Design review of a myoglobin minibinder

The target was myoglobin: MGLSDGEWQLVLNAWGKVEADVAGHGQEVLIRLFTGHPETLEKFDKFKHLKTEAEMKASEDLKKHGNTVLTALGGILKKKGHHEAEVKHLAESHANKHKIPVKYLEFISDAIIHVLHAKHPSDFGADAQAAMSKALELFRNDMAAQYKVLGFHG

The starting binder was: NNEEENERDVEEIRILSAMFFEELERLERTEDREEKNRIQDRMEEYAFRVMLILDRMAERGAGESPDFREGFVQYIEIVIQLIFFIQ

A model of the two together, with the target as the first chain:
């Protein structure tokens, strides 16, 4: 259930657009996440005081975090074509204490797709969207499988 | 040789991952906002360093090795926490 070489090319091409302005894309992704799913905002002590989209846009801390998030996710996506191996050797993991609901991972995936459409309406087409959605779903499935191996049932 | 380099690289990733999660536990019991900010900065630094190690392993063709796979799994765990666990 991996992506074809062509699908990976669509993903990496789309991510190249993100890399032209990682902080700007990251800011919009977090704003989409928080406005679409306000319960996620409660996870962020630094941001839960932000009451309006205007306040979110003005927050330098939010933009910095968006940059961090998308930089880190980009690191995963760029390596995905090198590691379609089973996820079998987990370090004894501190993830047991700090699990994130799988639905939150879905919310941020949807926000990424939304922002790519919003910022690149003429050159992020249906094939690129389908490929990006597959890549992000693969990431979520890997995390869900790790949770089950570690005894998490969330 | 490459096998020895891979082993050293994944050992460095294990150390950085342990440091990241130790800081995450400290973050949970820290009340002072300035201290929280410093802890979070260090966590981001550790995550970035793991990413760089994975990059150099991939550049030398180690992307299929068991050591790379282990390091990458640890990086995924770190990234999930980094995305959602800021205080």
């Amino acid at each position: 259930m991996g992506l074809s070489d062509g699908e990976w090319q669509l993903v990496l091409n789309a991510w190249g657009k993100v890399e032209a302005d990682v902080a700007g894309h990251g800011q919009e992704v977090l704003i989409r996440l928080f406005t679409g799913h306000p319960e996620t905002l409660e996870k962020f002590d630094k941001f839960k005081h932000l009451k309006t989209e205007a306040e979110m846009k003005a927050s330098e801390d939010l933009k910095k975090h968006g940059n961090t998030v998308l930089t880190a996710l980009g690191g995963i996506l760029k390596k995905k074509g090198h590691h379609e191996a089973e996820v079998k050797h987990l370090a004894e993991s501190h993830a047991n204490k700090h699990k994130i609901p799988v639905k939150y991972l879905e919310f941020i995936s949807d926000a990424i797709i939304h922002v790519l459409h919003a910022k690149h309406p003429s050159d992020f087409g249906a094939d690129a969207q389908a490929a990006m959605s597959k890549a992000l779903e693969l990431f979520r499935n890997d995390m869900a499988a790790q949770y089950k191996v570690l005894g998490f049932h969330g | 040789n490459n096998e020895e380099e891979n082993e050293r690289d994944v050992e460095e990733i294990r150390i950085l991952s342990a440091m990241f999660f130790e800081e995450l536990e400290r973050l949970e019991r820290t009340e002072d906002r300035e201290e929280k900010n410093r802890i979070q900065d260090r966590m981001e630094e550790y995550a970035f360093r793991v990413m760089l190690i994975l990059d150099r392993m991939a550049e030398r063709g180690a992307g299929e090795s068991p050591d790379f796979r282990e390091g990458f799994v640890q990086y995924i765990e770190i990234v999930i926490q980094l995305i959602f666990f800021i205080q």

The structures, and whether a change strengthened, weakened or preserved binding, were all computed rather than measured.

The first step changed binder Gln87 to Asn, and as a result predicted affinity was neither gained nor lost. At the tip of the binder's tail, Gln87 had rested against target Asp45, whereas Asn lay against target Phe44 and Lys46. Binder Leu82 and Phe84 also lost touch with target Thr68 and Ile108, respectively, at no evident cost. The starting design remained the template, the best design so far and the basis of the next step.

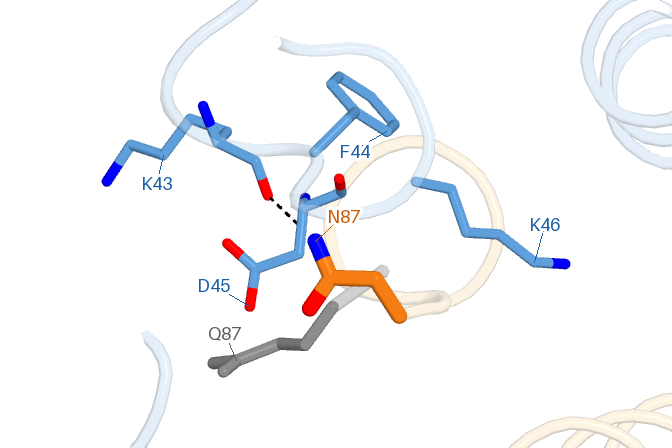
Binder Gln87 to Asn, with the old side chain gray, the new one orange and target Lys43, Phe44, Asp45 and Lys46 blue. The close-ups each come from a single predicted structure, whose polar contacts are dashed; a bond that most other predictions lack is treated as absent in the text.

Given Phe84 to His in the binder's third helix, binding was expected to diminish. The phenyl ring had sat among target Phe44, Ile100, Tyr104, Leu105 and Ile108, and the variant could not be placed reliably. A smaller, polar ring probably suited this hydrophobic pocket poorly, and Phe84 stayed.

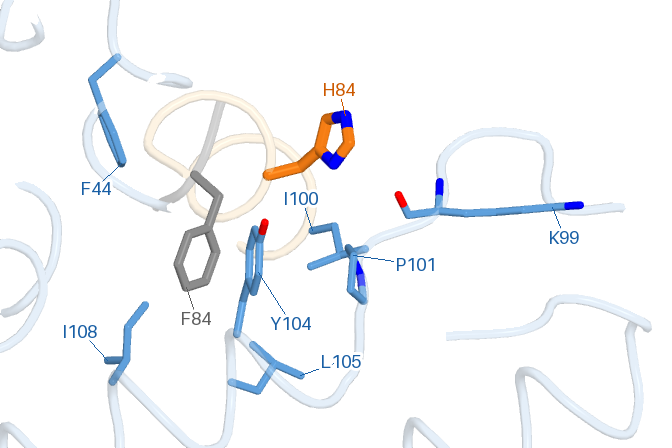
Binder Phe84 to His, with target Phe44, Ile100, Tyr104, Leu105 and Ile108.

When the binder took on Val79 to Ile, its modelled engagement with the target was severely impaired. Val79, on the third helix, had fitted against target Ala72 and Ile76, and no dependable arrangement emerged with Ile. Since both side chains are hydrophobic and branched, the extra carbon may simply have lacked room. The template kept Val79.

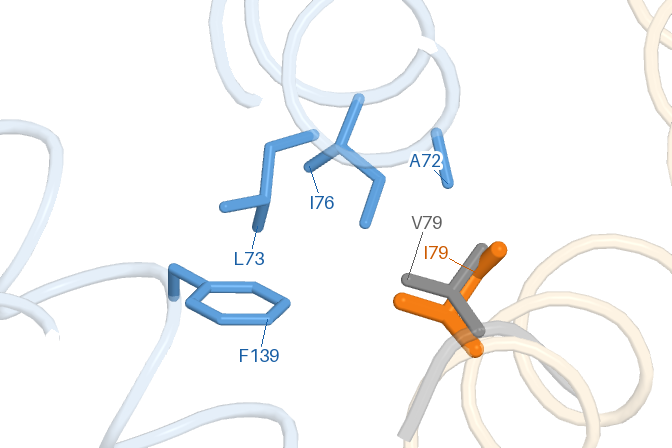
Binder Val79 to Ile, with target Ala72, Leu73, Ile76 and Phe139.

After Val73 to Ala, earlier in the same helix, the binder was predicted to bind more tightly. Valine had leaned on target Val87 and Leu90, while alanine only grazed target Leu90 and Gln146. Binder Glu77 switched its hydrogen bond from target Ser93 to Gln146, and binder Phe84 lost contact with target Ile108. The smaller side chain perhaps let the helix settle more comfortably. This variant became the template.

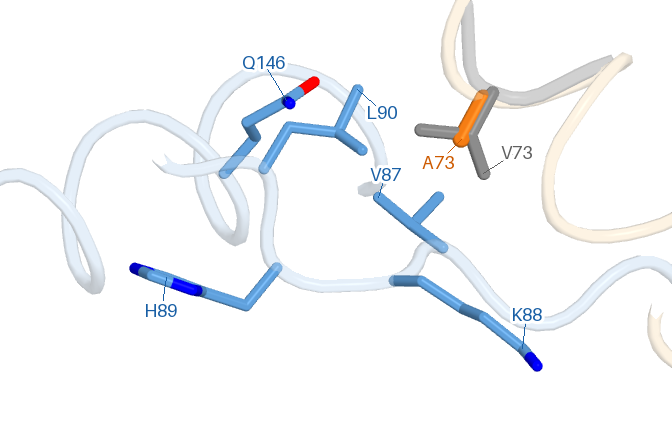
Binder Val73 to Ala, near target Val87, Leu90 and Gln146.

The computed effect of changing binder Gln74 to Asn, judged against the new template, was neutral. Neither amide made lasting contact with the target from this third-helix position, which may explain why shortening it mattered little. The change was not kept.

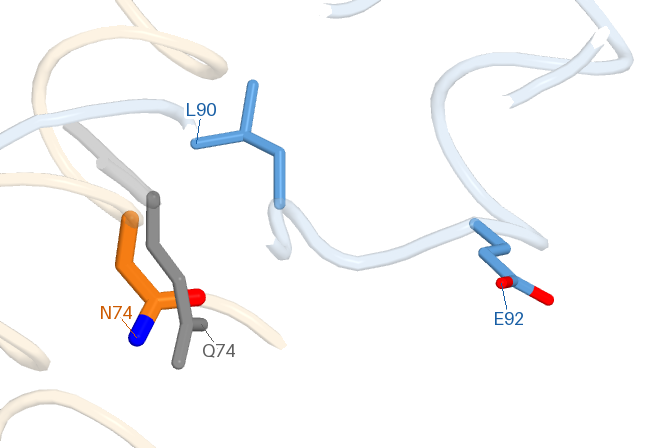
Binder Gln74 to Asn, with target Leu90 and Glu92.

As a result of changing binder Leu24 to Tyr and Ile83 to Tyr together, much predicted affinity was lost. Leu24, on the first helix, had touched target His98. Ile83, on the third, had met target Val69 and hydrogen-bonded through its backbone to target His65. The variant had no trustworthy placement. A bulky phenol could have crowded either site, but neither change was tested alone, and both were dropped.

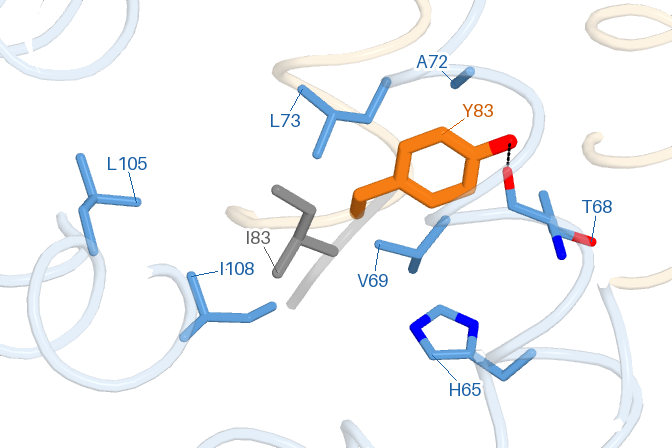
Binder Ile83 to Tyr, with target His65, Thr68, Val69 and Leu73.

Given binder Phe85 to Leu, near the end of the third helix, binding was expected to be essentially unaltered. A glancing contact with target Lys43 gave way to an equally light one with target His65. Binder Glu77 traded its hydrogen bond to target Gln146 for bonds to Ser93 and the His94 backbone, while binder Glu28 and Phe68 lost some packing. The ring seemed dispensable in this setting, but the template stayed as it was.

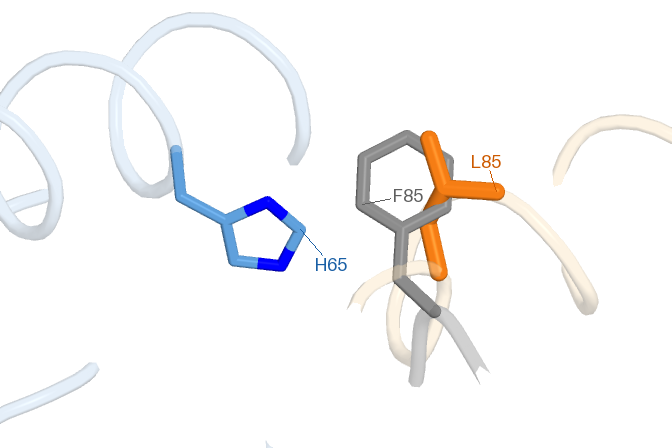
Binder Phe85 to Leu, beside target His65.

With Ile83 changed to Pro, the binder's engagement was predicted to be greatly impaired. No reliable complex was obtained to show what became of the contacts with target His65 and Val69. Proline lacks an amide hydrogen and restricts the backbone, so it may have distorted this helical turn while also removing isoleucine's hydrophobic reach. Ile83 was retained.

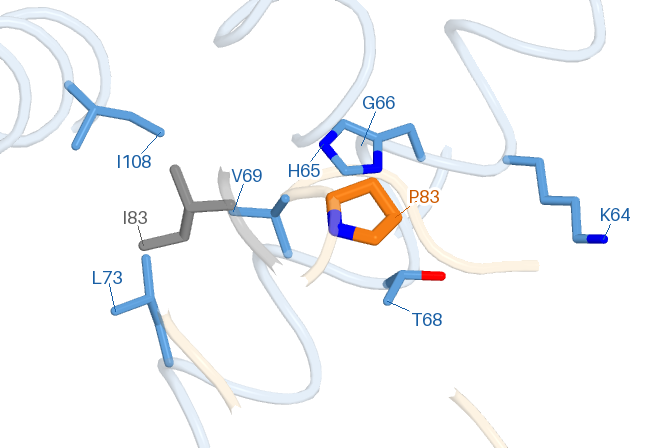
Binder Ile83 to Pro, laid onto the earlier design's pose, with target His65, Val69 and Leu73.

After Phe72 to Asp and Glu77 to Lys, both on the third helix, the binder was expected to bind more loosely. Phe72 had covered target Ile76, Lys79 and Lys80, whereas Asp met only target His83. Lys77 gave up the glutamate's hydrogen bond to target Gln146, instead touching target Leu90 and bonding to its backbone. Either the lost aromatic surface or the reversed charge could have been responsible, and neither change went forward.

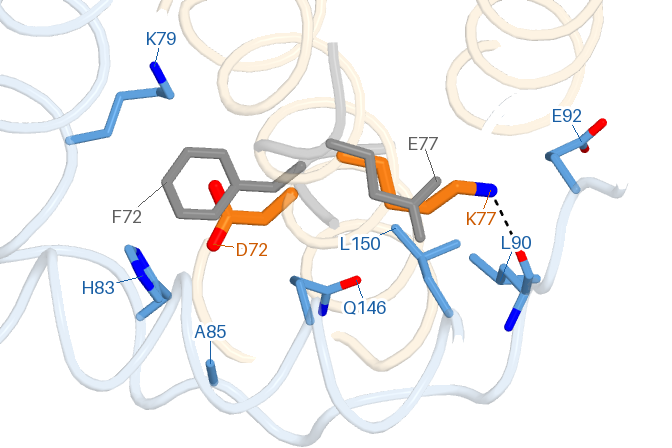
Binder Phe72 to Asp and Glu77 to Lys, with target Lys79, His83, Leu90 and Gln146.

The predicted effect of binder Gln87 to Ser was neutral relative to the template. Glutamine had brushed target Lys43 and Asp45, and serine brushed these and Phe44. Farther away, binder Gly63 and Phe68 picked up contacts with target His82 without evident benefit. As with Asn, the tail appeared tolerant of a shorter polar residue, and Gln87 stayed.

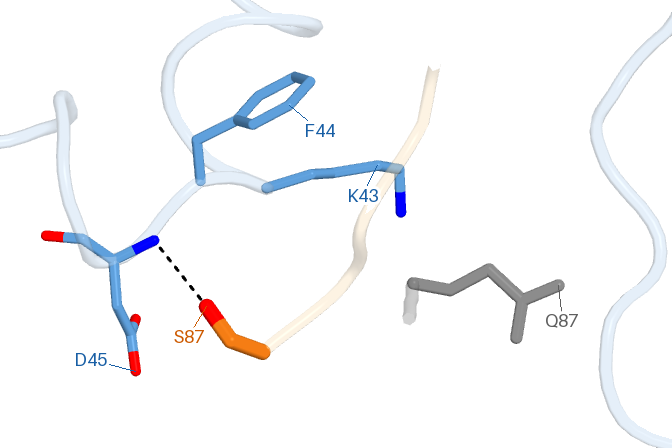
Binder Gln87 to Ser, with the old binder laid onto the new pose, beside target Lys43, Phe44 and Asp45.

As a result of Glu28 to Leu in the binder's first helix, predicted affinity was gained. Glutamate had lain against target His98 and hydrogen-bonded to it, while leucine hardly reached it. However, binder Glu25 took over the bond to His98, and binder Glu77 regained its bond to target Ser93. The benefit may therefore have come from rearranged polar contacts more than from leucine's own packing. This variant became the template.

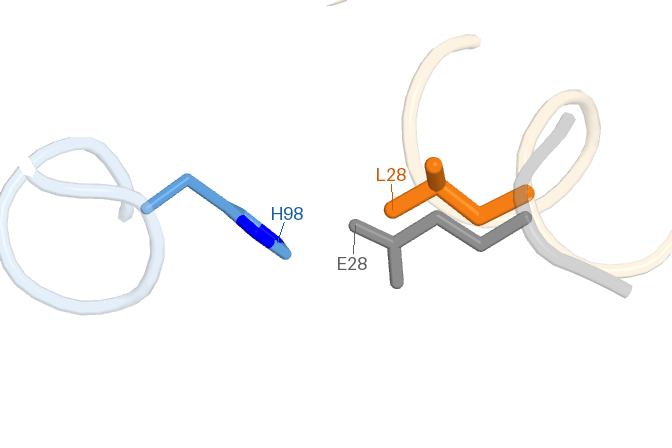
Binder Glu28 to Leu, beside target His98.

Given binder Phe84 to Ile, binding was expected to be sharply diminished. Phenylalanine had reached target Phe44, Ile100, Tyr104 and Leu105, but isoleucine met only His98 and Ile100. Binder Ile80 also came away from target Ile100 and Phe139, and binder Glu25 lost its bond to target His98. Hydrophobicity alone apparently could not replace the long, flat ring, so the change was discarded.

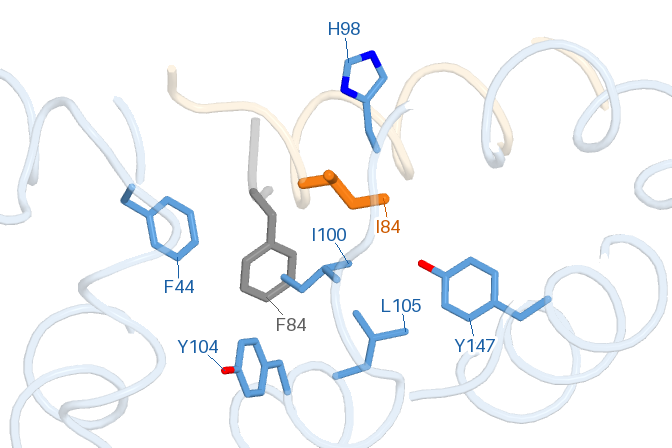
Binder Phe84 to Ile, with target Phe44, His98, Ile100, Tyr104 and Leu105.

When the binder took on Ile80 to Phe, its modelled engagement was impaired. This third-helix position kept target Phe139 and Met143 as partners but exchanged Ile100 for Leu105, and binder Glu77 gained a hydrogen bond to the backbone of target Ala95. These contacts did not clearly explain the loss, although the ring may have been too bulky. The template was unchanged.

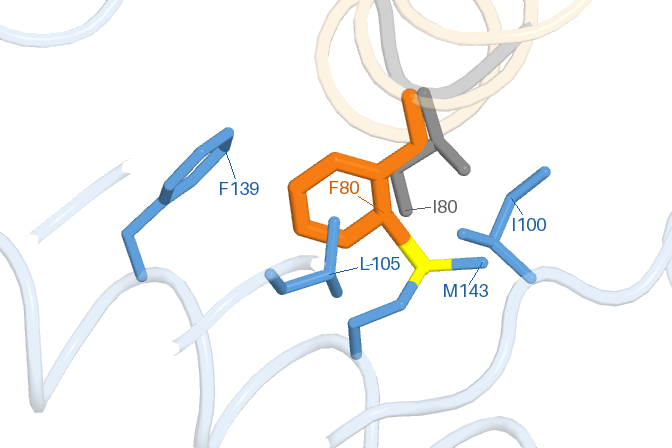
Binder Ile80 to Phe, among target Ile100, Leu105, Phe139 and Met143.

After Gln40 to Phe and Glu64 to Lys, the binder was predicted to bind more loosely. On the second helix, Gln40 had hydrogen-bonded to target Lys46, whereas phenylalanine, whose side chain cannot make that bond, found no steady partner. In the following loop, position 64 went from skimming target Gly81 and His82 to skimming His83. The lost bond was a plausible cause, but its effect could not be separated from the charge reversal. Both changes were set aside.

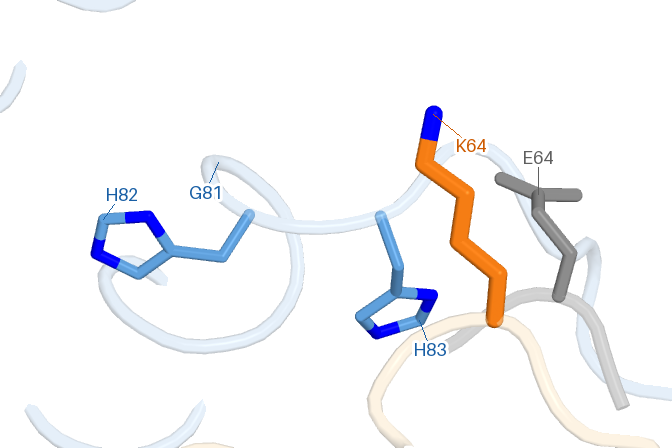
Binder Glu64 to Lys, near target Gly81, His82 and His83.

The computed effect of binder Ala18 to Arg together with Ile80 to Pro was a large improvement over the template. On the first helix, Ala18 had made no stable contact, while the longer arginine reached target His94. Pro80 kept isoleucine's contacts with target Ile100, Phe139 and Met143 and added Leu105. On the second helix, binder Phe48 came to rest on target Thr68, Thr71 and Ala72, though binder Asn37 lost its hydrogen bond to target Lys46. Proline often disrupts helices, but here its compact, nonpolar ring may have allowed a closer fit than phenylalanine had. Neither change could be credited alone, and both entered the template.

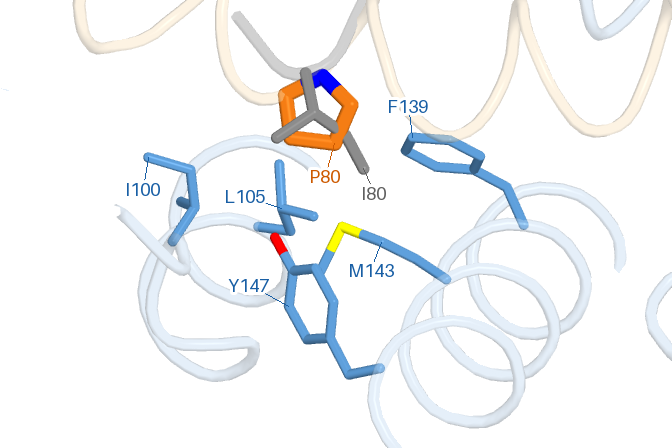
Binder Ile80 to Pro, among target Ile100, Leu105, Phe139, Met143 and Tyr147.

Changing binder Ile76 to Asn resulted in a large loss of predicted affinity. From the third helix, isoleucine had nestled against target Phe139, Asp142, Met143 and Gln146, and asparagine held none of them. Binder Phe72 also left target His83, and binder Glu77 lost its bonds to target Ser93 and His94. A polar amide on this largely hydrophobic patch probably unsettled the neighbouring turns too. The change was rejected.

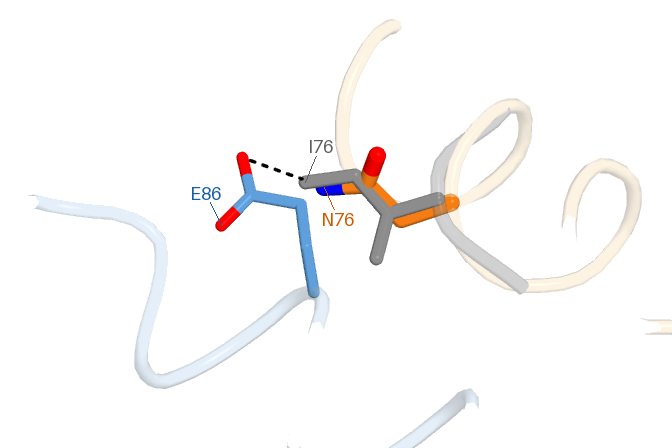
Binder Ile76 to Asn, with the old binder laid onto the new pose and target Glu86 drawn.

Given binder Glu25 to His and Phe72 to Tyr, much weaker binding was expected. His25 lost the glutamate's faint contact with target His98. Tyr72 still met target Lys79 and His82 but no longer target Ile76 or His83. Hydrogen bonds from binder Ala73 to target Gln146 and from binder Glu77 to target Ser93 and His94 also disappeared, though Glu77 now lay against Gln146. The added hydroxyl may have displaced the third helix, but His25 could have contributed. Neither was kept.

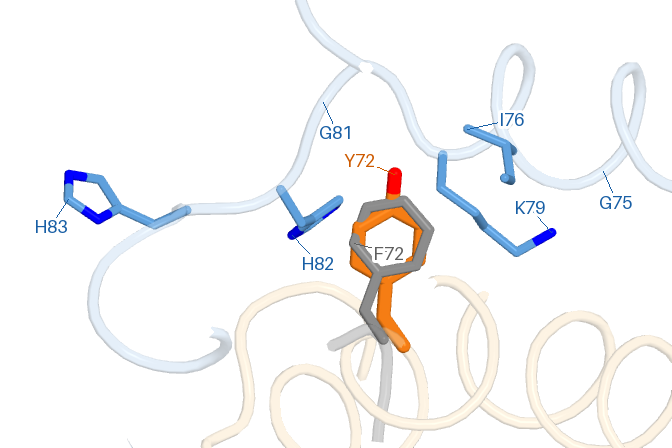
Binder Phe72 to Tyr, with target Ile76, Lys79, His82 and His83.

When the binder took on Phe84 to Val and Phe85 to Gln, its engagement was predicted to be heavily impaired. In the template, Phe84 occupied the pocket around target Phe44 and Tyr104, and Phe85 now rested on target His98 and Ile100. Without these rings, the binder could not be positioned with any certainty. The loss agreed with the other replacements of Phe84, although the share due to Gln85 was unknown. The pair was dropped.

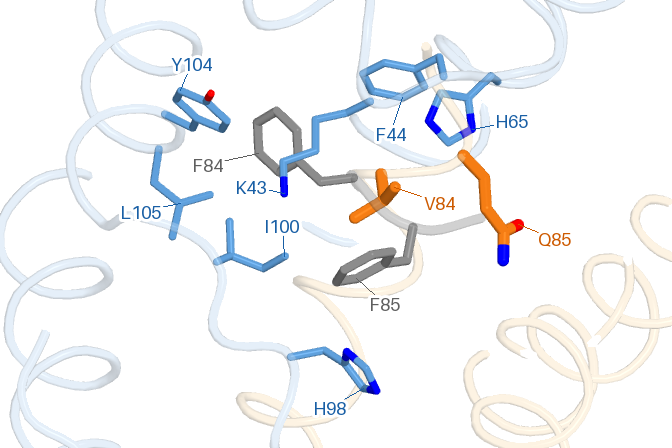
Binder Phe84 to Val and Phe85 to Gln, laid onto the earlier design's pose, with target Phe44, His98, Ile100 and Tyr104.

The best design overall carried Ala18 to Arg, Glu28 to Leu, Val73 to Ala and Ile80 to Pro. Its interface was modelled with confidence, and it was predicted to bind far better than the start.

Its sequence was: NNEEENERDVEEIRILSRMFFEELERLLRTEDREEKNRIQDRMEEYAFRVMLILDRMAERGAGESPDFREGFAQYIEIVPQLIFFIQ

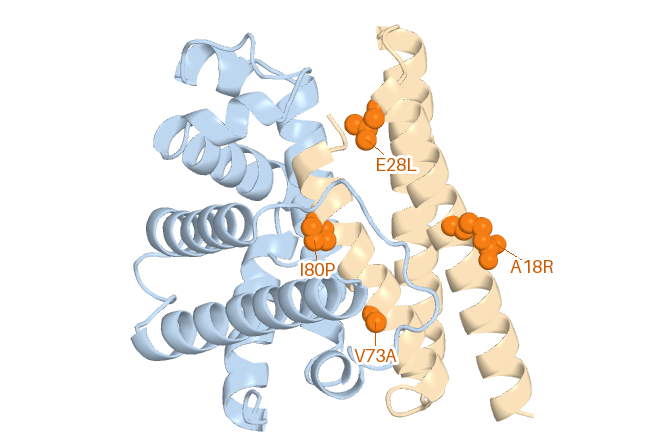
The whole final complex, with myoglobin pale blue, the binder pale orange and the side chains that differ from the start as orange spheres.

The predictions favored a binder whose third helix laid closely sized hydrophobic side chains against myoglobin. They preferred Phe at binder position 84 for the pocket of target Phe44, Ile100, Tyr104 and Leu105, Ile at 83 against target Val69, Val at 79 against target Ala72, and Ile at 76 against target Phe139 and Met143. Small residues did well nearby, with Ala at binder position 73 and, in company with Arg18, Pro at 80. Binder Phe72 also appeared worth keeping, although it was only replaced in paired changes.

Around that core, the favored design had Leu at binder position 28, hydrogen bonds from binder Glu77 to target Ser93 and His94, and salt bridges from binder Lys36, Asp41 and Asp55 to target Asp45, Lys64 and Lys79, respectively, though those bridges were never varied. Binder positions 74 and 87 tolerated shorter polar residues. The predictions argued against extra bulk at binder positions 79 and 80, a polar residue at 76, proline at 83, and a polar or smaller branched side chain at 84.